# A nanobody against Holin: mutations at the interface

The starting design is a 113-residue nanobody (VHH) that is modelled against a mostly helical patch of Holin. Residues are numbered sequentially along each chain shown, not by an antibody scheme.

Holin target: MNWIQWLEFINNITAPFGFLLTIFTFLLARATRKKLEKTEEITLFNAERAQYLSKLDGIKTVIDESENRKDIIPEKIITNTLKLISELENNYPCLFKHDKITAVALKDIKALKDKTKIPLVEFLDPFNRLYSMFTNRKEIK

Starting nanobody: EVQLVESGGGVVQPGGSLRLSCVASRIDISNYWMAWYRQTPGNQRDWLATIFYDGDTFYADSVKGRFTVSRDNAKNTVYLQMNSLRPEDTALYYCRDGRYNYWGQGTLVTVSS

Folding the sequences together gives this model.
């Protein structure tokens, strides 16, 4: 077996491993980048957490302070809550758009946008779940 | 300690306008909601308007269309523009911060002929 034939033999044995290593490295790099992106989102979200919590608290205060004692939520409150949800999904897609746990709570609020005369209890239940997601950071990974 | 100072109150005729200011000290209001209230003697404080960090606003039905709340985060100040004033708008006006729930001392608005 000459030197060239020996190199061709080694290449034929090692080429499948090189291809598999390339695929494995690509998958690892993709997984690492996805985890890094989620970690970056958590950091950015925590830096802005105060304003989101303040908006949720302010919406609750407006509901509590309003003279309307009826169990119907004003449409503007629904619209402003949906605006906050859109901001969260756009700015933090790993936390709020692609995570299944958070998506369930957001889905219930989004289902309200096409309704008229929404009862207070139908709004408050998903709203309180949204609030709890901001207070329970350990569940968002 | 946090301090809220309201100003701009005074005496004005019905149909007139006033602009109230609330300057916050030792708190950065940029991330927090701020609100305006008013109180007449013998009554609890009535909510008037709330402004959020993103500029969104809510108004009580009694002042909707006549009052406008705004904020200037660079001056750490919240404003209440009051138009088409009525005698029933006569009250002591307070601002409230959304972080610690402090109140100012109030500024008096009197609407009379």
């Amino acid at each position: 077996m000459n030197w060239i034939q020996w190199l061709e033999f080694i290449n034929n044995i090692t080429a499948p491993f090189g291809f598999l290593l390339t695929i494995f490295t690509f998958l690892l790099a993709r997984a690492t980048r996805k985890k890094l992106e989620k970690t970056e989102e958590i950091t950015l979200f925590n830096a802005e957490r105060a304003q989101y919590l303040s908006k949720l608290d302010g919406i609750k205060t407006v509901i509590d302070e309003s003279e309307n004692r009826k169990d119907i939520i004003p449409e503007k409150i629904i619209t402003n809550t949906l605006k906050l949800i859109s901001e969260l999904e756009n700015n933090y897609p790993c936390l709020f758009k692609h995570d299944k746990i958070t998506a369930v709570a957001l889905k219930d609020i989004k289902a309200l946008k096409d309704k008229t005369k929404i009862p207070l209890v139908e709004f408050l239940d998903p709203f309180n779940r949204l609030y709890s997601m901001f207070t329970n950071r350990k569940e968002i990974k | 300690e946090v301090q809220l100072v309201e100003s701009g109150g005074g005496v004005v005729q019905p149909g007139g306008s006033l602009r109230l200011s609330c300057v916050a000290s030792r708190i950065d209001i940029s991330n927090y909601w701020m609100a305006w209230y008013r109180q007449t003697p013998g009554n609890q404080r009535d909510w008037l308007a709330t402004i959020f960090y993103d500029g969104d606003t809510f108004y009580a039905d009694s002042v909707k269309g006549r009052f406008t709340v705004s904020r200037d985060n660079a001056k750490n100040t919240v404003y209440l523009q009051m138009n088409s004033l009525r005698p029933e708008d006569t009250a002591l006006y307070y601002c409230r911060d959304g972080r610690y729930n402090y109140w100012g001392q109030g500024t008096l608005v009197t609407v009379s002929s």

The nanobody's CDR1 and CDR2 lie along the target helix running from A50 to E65, and CDR2 also reaches K76, I77, N80, K83 and E87. The nanobody's framework residues Y37 and W47 and its CDR3 residue R96 meet the target around E65.

All structures here are computed, and each mutation's effect is inferred from how a prediction rates the interface, not from measurement. Each candidate is built on and compared with the baseline, the best design up to that point.

## F52->D

F52->D is predicted to be strongly deleterious. In the baseline, the ring of this CDR2 residue rests on the target's K55, G58 and I59, while the candidate cannot be placed reliably. Glycine has no side chain, so G58 leaves room for a ring to lie close to the helix. Aspartate could in principle pair with K55, but it probably covers too little of this surface and is costly to bury.

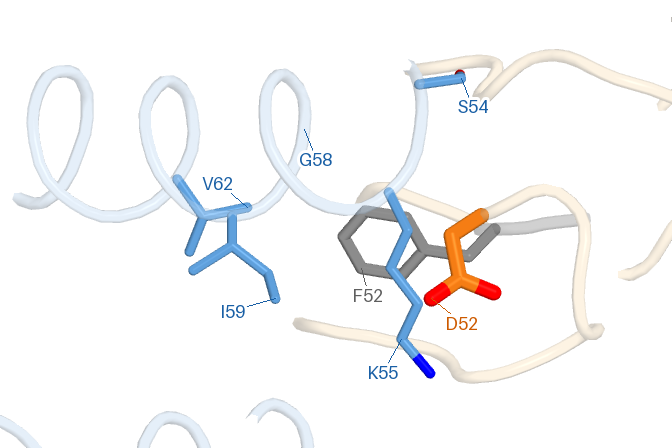
F52->D laid onto the baseline pose, with the old side chain in gray, the new one in orange and target residues S54, K55, G58, I59 and V62 in blue. Only one of the repeated predictions is pictured each time, with dashes for its possible hydrogen bonds; some don't hold up in repeat predictions, and the text doesn't count them.

## W33->G

Computed binding goes down sharply with W33->G. This CDR1 tryptophan lies against the target's S54, G58 and T61, hydrogen-bonds to D57, and makes a backbone hydrogen bond to S54. With glycine, no dependable binding mode emerges. Losing the indole removes a broad packing surface and a hydrogen-bond donor, and the added flexibility may also loosen the loop.

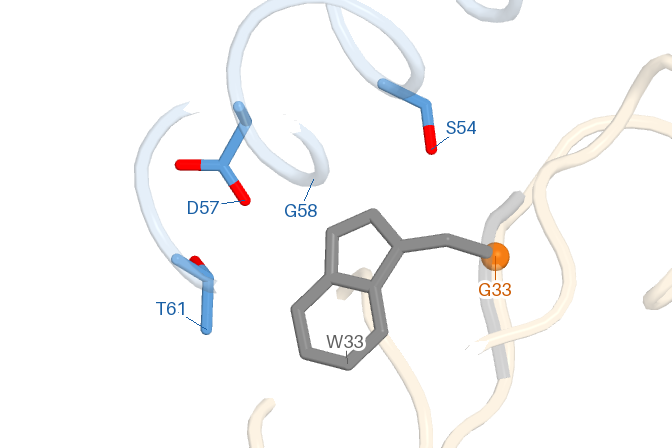
W33->G laid onto the baseline pose, with target residues S54, D57, G58 and T61.

## Y53->T

Predicted affinity decreases greatly with Y53->T. The CDR2 tyrosine packs against the target's Q51, Y52 and K55 and hydrogen-bonds to E87, whereas threonine keeps no consistent contact. Its hydroxyl apparently sits on too short a side chain to bridge the gap.

CDR1 also rearranges. The nanobody's Y32 moves from target A50 to S54, and W33 trades its earlier hydrogen bonds for one to the S54 backbone, now only packing against D57.

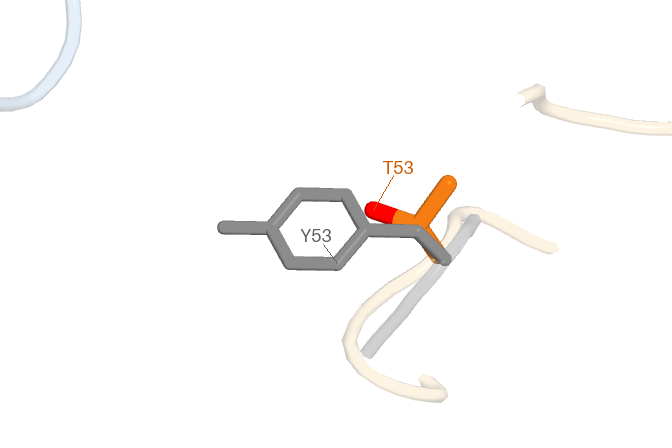
Y53->T with the old binder laid onto the new pose, where no target residue is close enough to be drawn.

## D56->N

D56->N is predicted to be highly deleterious. This CDR2 aspartate forms salt bridges with the target's K55 and K83 and touches N80. Asparagine is almost the same size but neutral, and with it the docking becomes uncertain. Since the shape hardly changes, the negative charge between the two lysines is probably what matters.

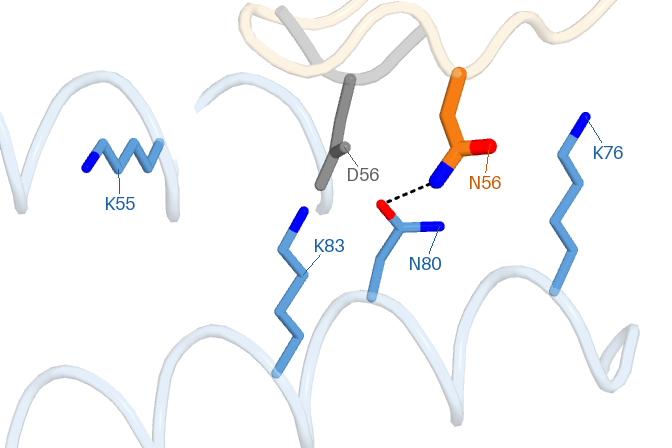
D56->N with target residues K55, K76, N80 and K83.

## Y53->S

With Y53->S, computed binding goes down steeply and the model finds no convincing placement. Like threonine, serine keeps a hydroxyl but gives up the ring that lies on the target's Q51, Y52 and K55 and carries that hydroxyl out to E87. Polarity alone seems insufficient here.

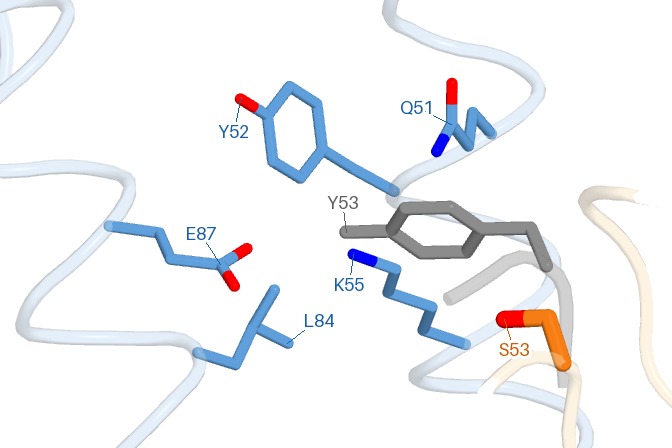
Y53->S with target residues Q51, Y52, K55, L84 and E87.

## F52->N

F52->N brings a large decrease in predicted affinity. The phenylalanine's packing on the target's K55, G58 and I59 again gives way to an unreliable complex. Asparagine is uncharged, so the earlier aspartate result is unlikely to reflect charge alone. Both suggest that this site needs a large nonpolar surface.

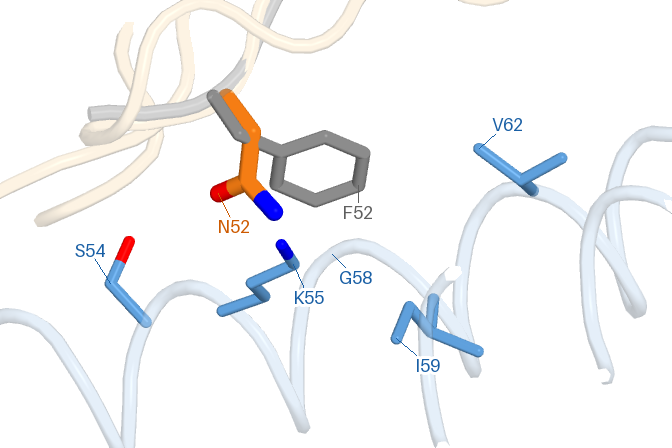
F52->N laid onto the baseline pose, with target residues S54, K55, G58, I59 and V62.

## N101->D

N101->D is predicted to be beneficial, and the candidate becomes the baseline. Neither asparagine nor aspartate makes a lasting target contact at this CDR3 position. The only difference noted elsewhere is that the nanobody's D56 stops packing against target K83, though their salt bridge remains. The contacts do not explain the gain.

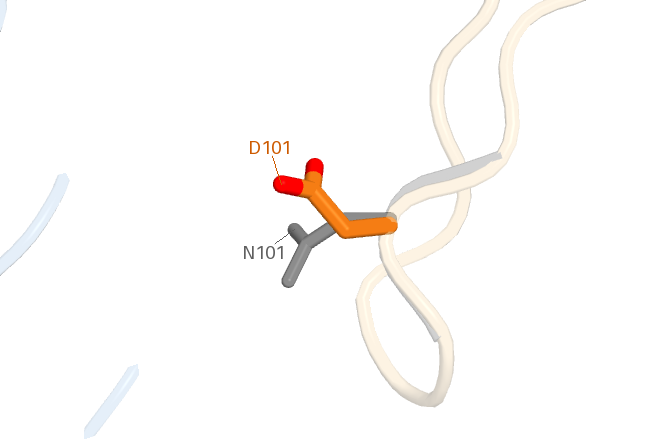
N101->D, with no target residue close enough to be drawn.

## Y53->R/F58->W

The pair Y53->R/F58->W is predicted to be severely deleterious. In the baseline, CDR2 residue Y53 touches the target's Q51 and K55 and hydrogen-bonds to E87, while F58, in the same loop, sits against V62, K76, I77 and N80. The candidate has no well-defined position on the target.

Arginine might pair with E87, but it also brings positive charge beside K55, and tryptophan may be too bulky for the phenylalanine's space. The two effects cannot be separated.

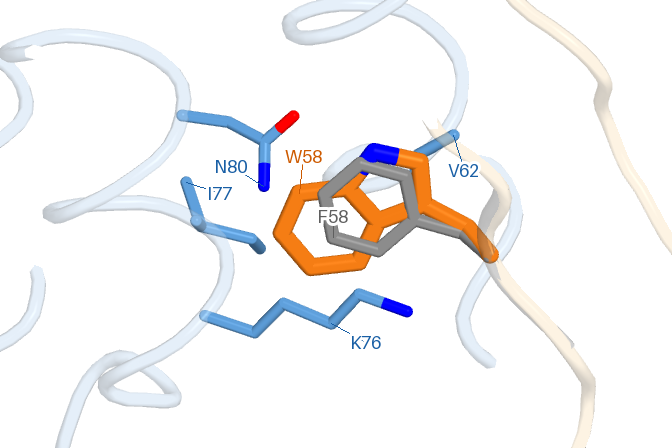
F58->W laid onto the baseline pose, with target residues V62, K76, I77 and N80.

## N31->H/Y32->H

Computed binding goes down a long way with N31->H/Y32->H. In CDR1, H31 hydrogen-bonds to the target's Q51, where asparagine only packed. H32 loses the tyrosine's contact with A50 and merely grazes S54, and the nanobody's D54 stops packing against target K55. The lost packing may outweigh the new hydrogen bond, though neither mutation is tested alone.

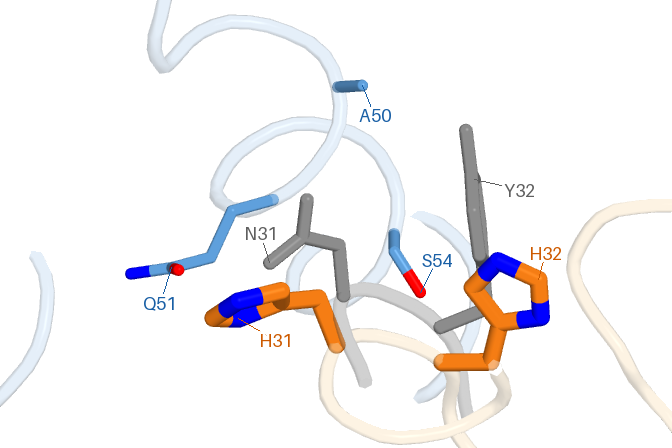
N31->H/Y32->H with target residues A50, Q51 and S54.

## N31->P

Predicted affinity increases with N31->P, which joins N101->D in the baseline. Asparagine touches only the target's Q51, while proline touches both Q51 and A50. Its compact nonpolar ring suits the alanine's methyl group, and its restricted backbone may help hold CDR1 in a suitable shape.

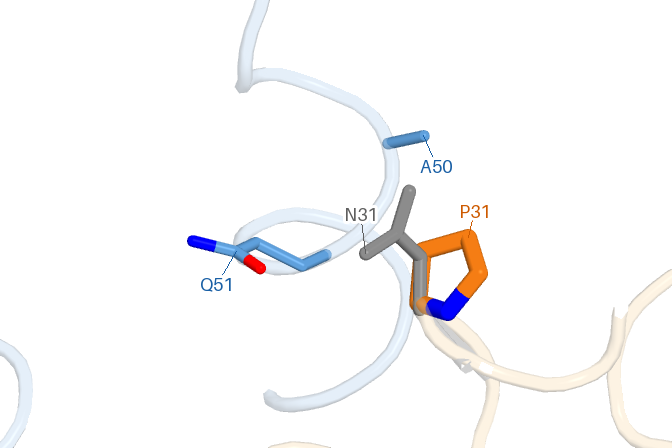
N31->P with target residues A50 and Q51.

## P31->Q/D56->W

P31->Q/D56->W is predicted to be strongly deleterious and leaves the nanobody's placement in doubt. Glutamine replaces the proline resting on the target's A50 and Q51. Tryptophan puts a bulky neutral group where aspartate pairs with the target's K55 and K83. The D56->N result suggests that losing this charge could be enough, but the loss of proline may contribute.

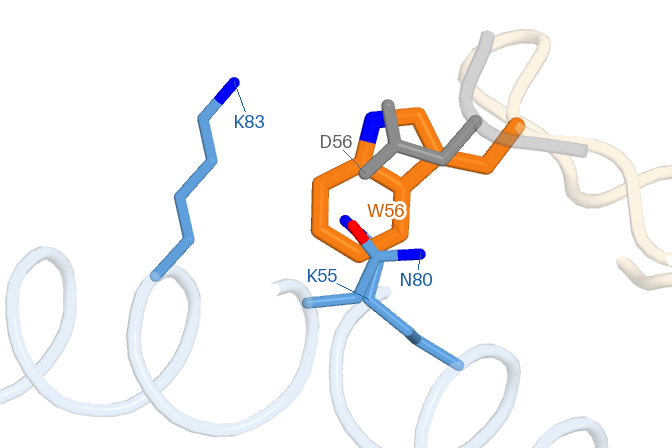
D56->W with target residues K55, N80 and K83.

## Y53->V

Y53->V causes a large fall in computed binding, and no trustworthy complex is obtained. Valine is nonpolar, but it is too short to reproduce the tyrosine's spread over the target's Q51, Y52 and K55, and it cannot hydrogen-bond to E87. Small residues thus fare poorly here whether polar or not, which points to a need for reach.

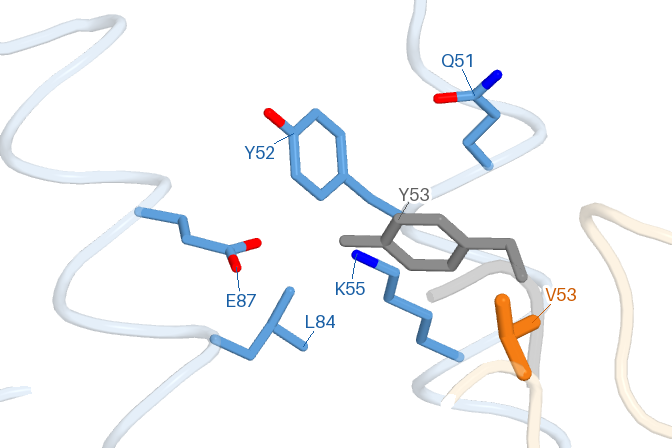
Y53->V with target residues Q51, Y52, K55, L84 and E87.

## T50->I/F58->L

T50->I/F58->L is predicted to be beneficial, and both CDR2 mutations are carried forward. Isoleucine keeps the threonine's contact with target V62 and adds G58. Leucine stays against the target's V62, K76 and I77 but gives up the phenylalanine's contact with N80, to which the nanobody's T57 now makes a backbone hydrogen bond.

Some contacts disappear: nanobody P31 leaves target A50, W47 leaves E65, and D54 loses its salt bridge to K83. The two aliphatic side chains may fit more snugly around V62 and let the loop settle, but the gain can only be assigned to the pair.

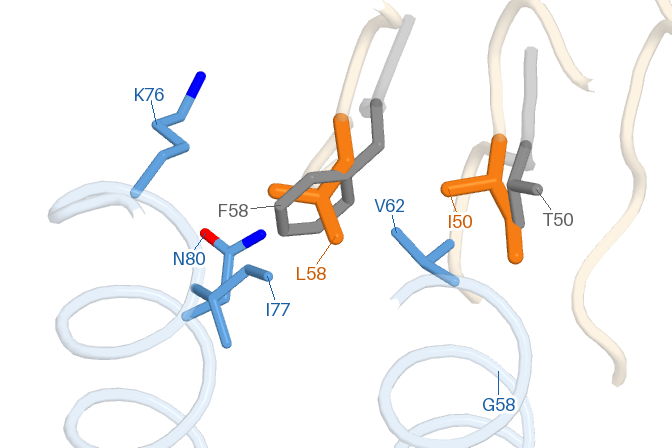
T50->I/F58->L with target residues G58, V62, K76, I77 and N80.

## T57->H

T57->H is predicted to be roughly neutral, so the baseline keeps threonine. The backbone hydrogen bond from this CDR2 position to the target's N80 is replaced by a hydrogen bond between the histidine and K76. Exchanging one polar contact for another plausibly leaves little net effect.

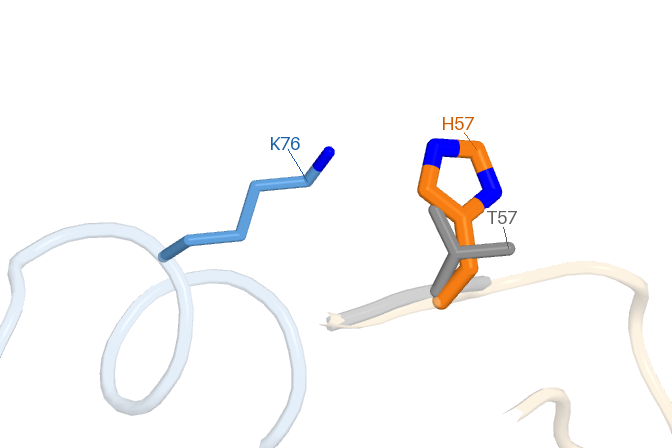
T57->H with target residue K76.

## Y53->V/D54->W

Predicted affinity decreases drastically with Y53->V/D54->W, and the model settles on no clear arrangement. In this baseline, the nanobody's Y53 packs against the target's Q51, Y52, K55, L84 and E87 and hydrogen-bonds to E87. Its neighbor D54 forms a salt bridge with K55 but also lies near the like-charged E87.

Tryptophan removes both that attraction and that repulsion. It does not rescue valine, which was already strongly deleterious in an earlier baseline, and its own effect remains unknown.

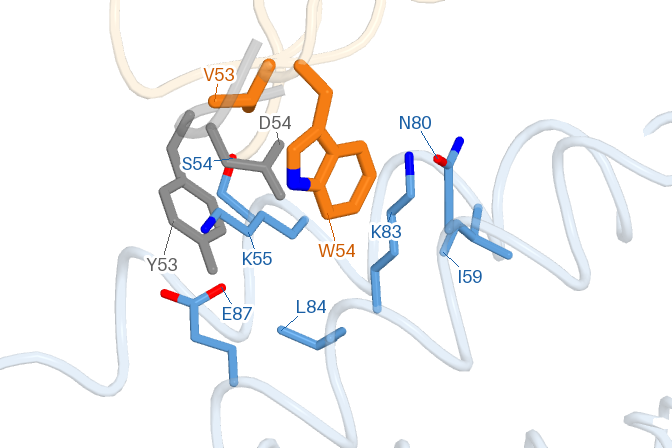
Y53->V/D54->W with target residues S54, K55, I59, N80, K83, L84 and E87.

## The resulting design

The best design carries N31->P/T50->I/F58->L/N101->D. Its computed binding is far stronger than that of the starting design, and its interface is predicted with confidence.

Final nanobody: EVQLVESGGGVVQPGGSLRLSCVASRIDISPYWMAWYRQTPGNQRDWLAIIFYDGDTLYADSVKGRFTVSRDNAKNTVYLQMNSLRPEDTALYYCRDGRYDYWGQGTLVTVSS

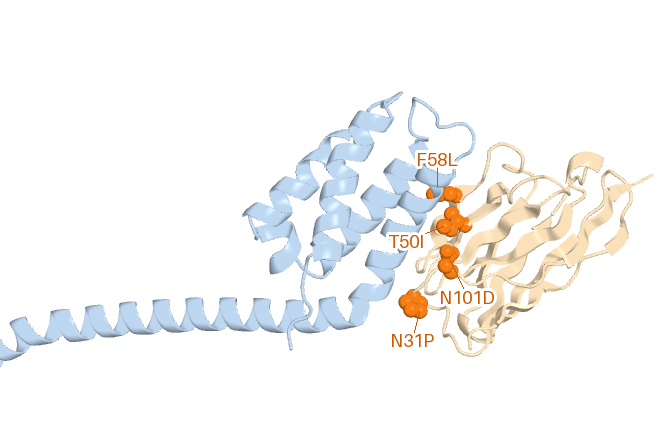
The whole final complex, with the target in pale blue, the binder in pale orange and the side chains that differ from the start as orange spheres.

## What this target wants from a binder

The predictions favor large aromatic side chains at three nanobody positions. W33 covers the target's S54 and G58 and hydrogen-bonds to D57, F52 lies over K55, G58 and I59, and Y53 reaches from Q51 across to E87. They also favor a negative charge at nanobody position 56, between the target's K55 and K83.

Around this core, they favor proline at nanobody position 31 and the aliphatic pair I50 and L58 against target V62. Aspartate is preferred at 101 for reasons the contacts do not reveal, and position 57 accepts threonine or histidine. The nanobody's Y37 and R96 engage target E65 at both start and finish, but their importance is untested.

The changes to avoid, by these predictions, are shrinking the aromatics at 33, 52 or 53, neutralizing D56, and putting histidines at both 31 and 32.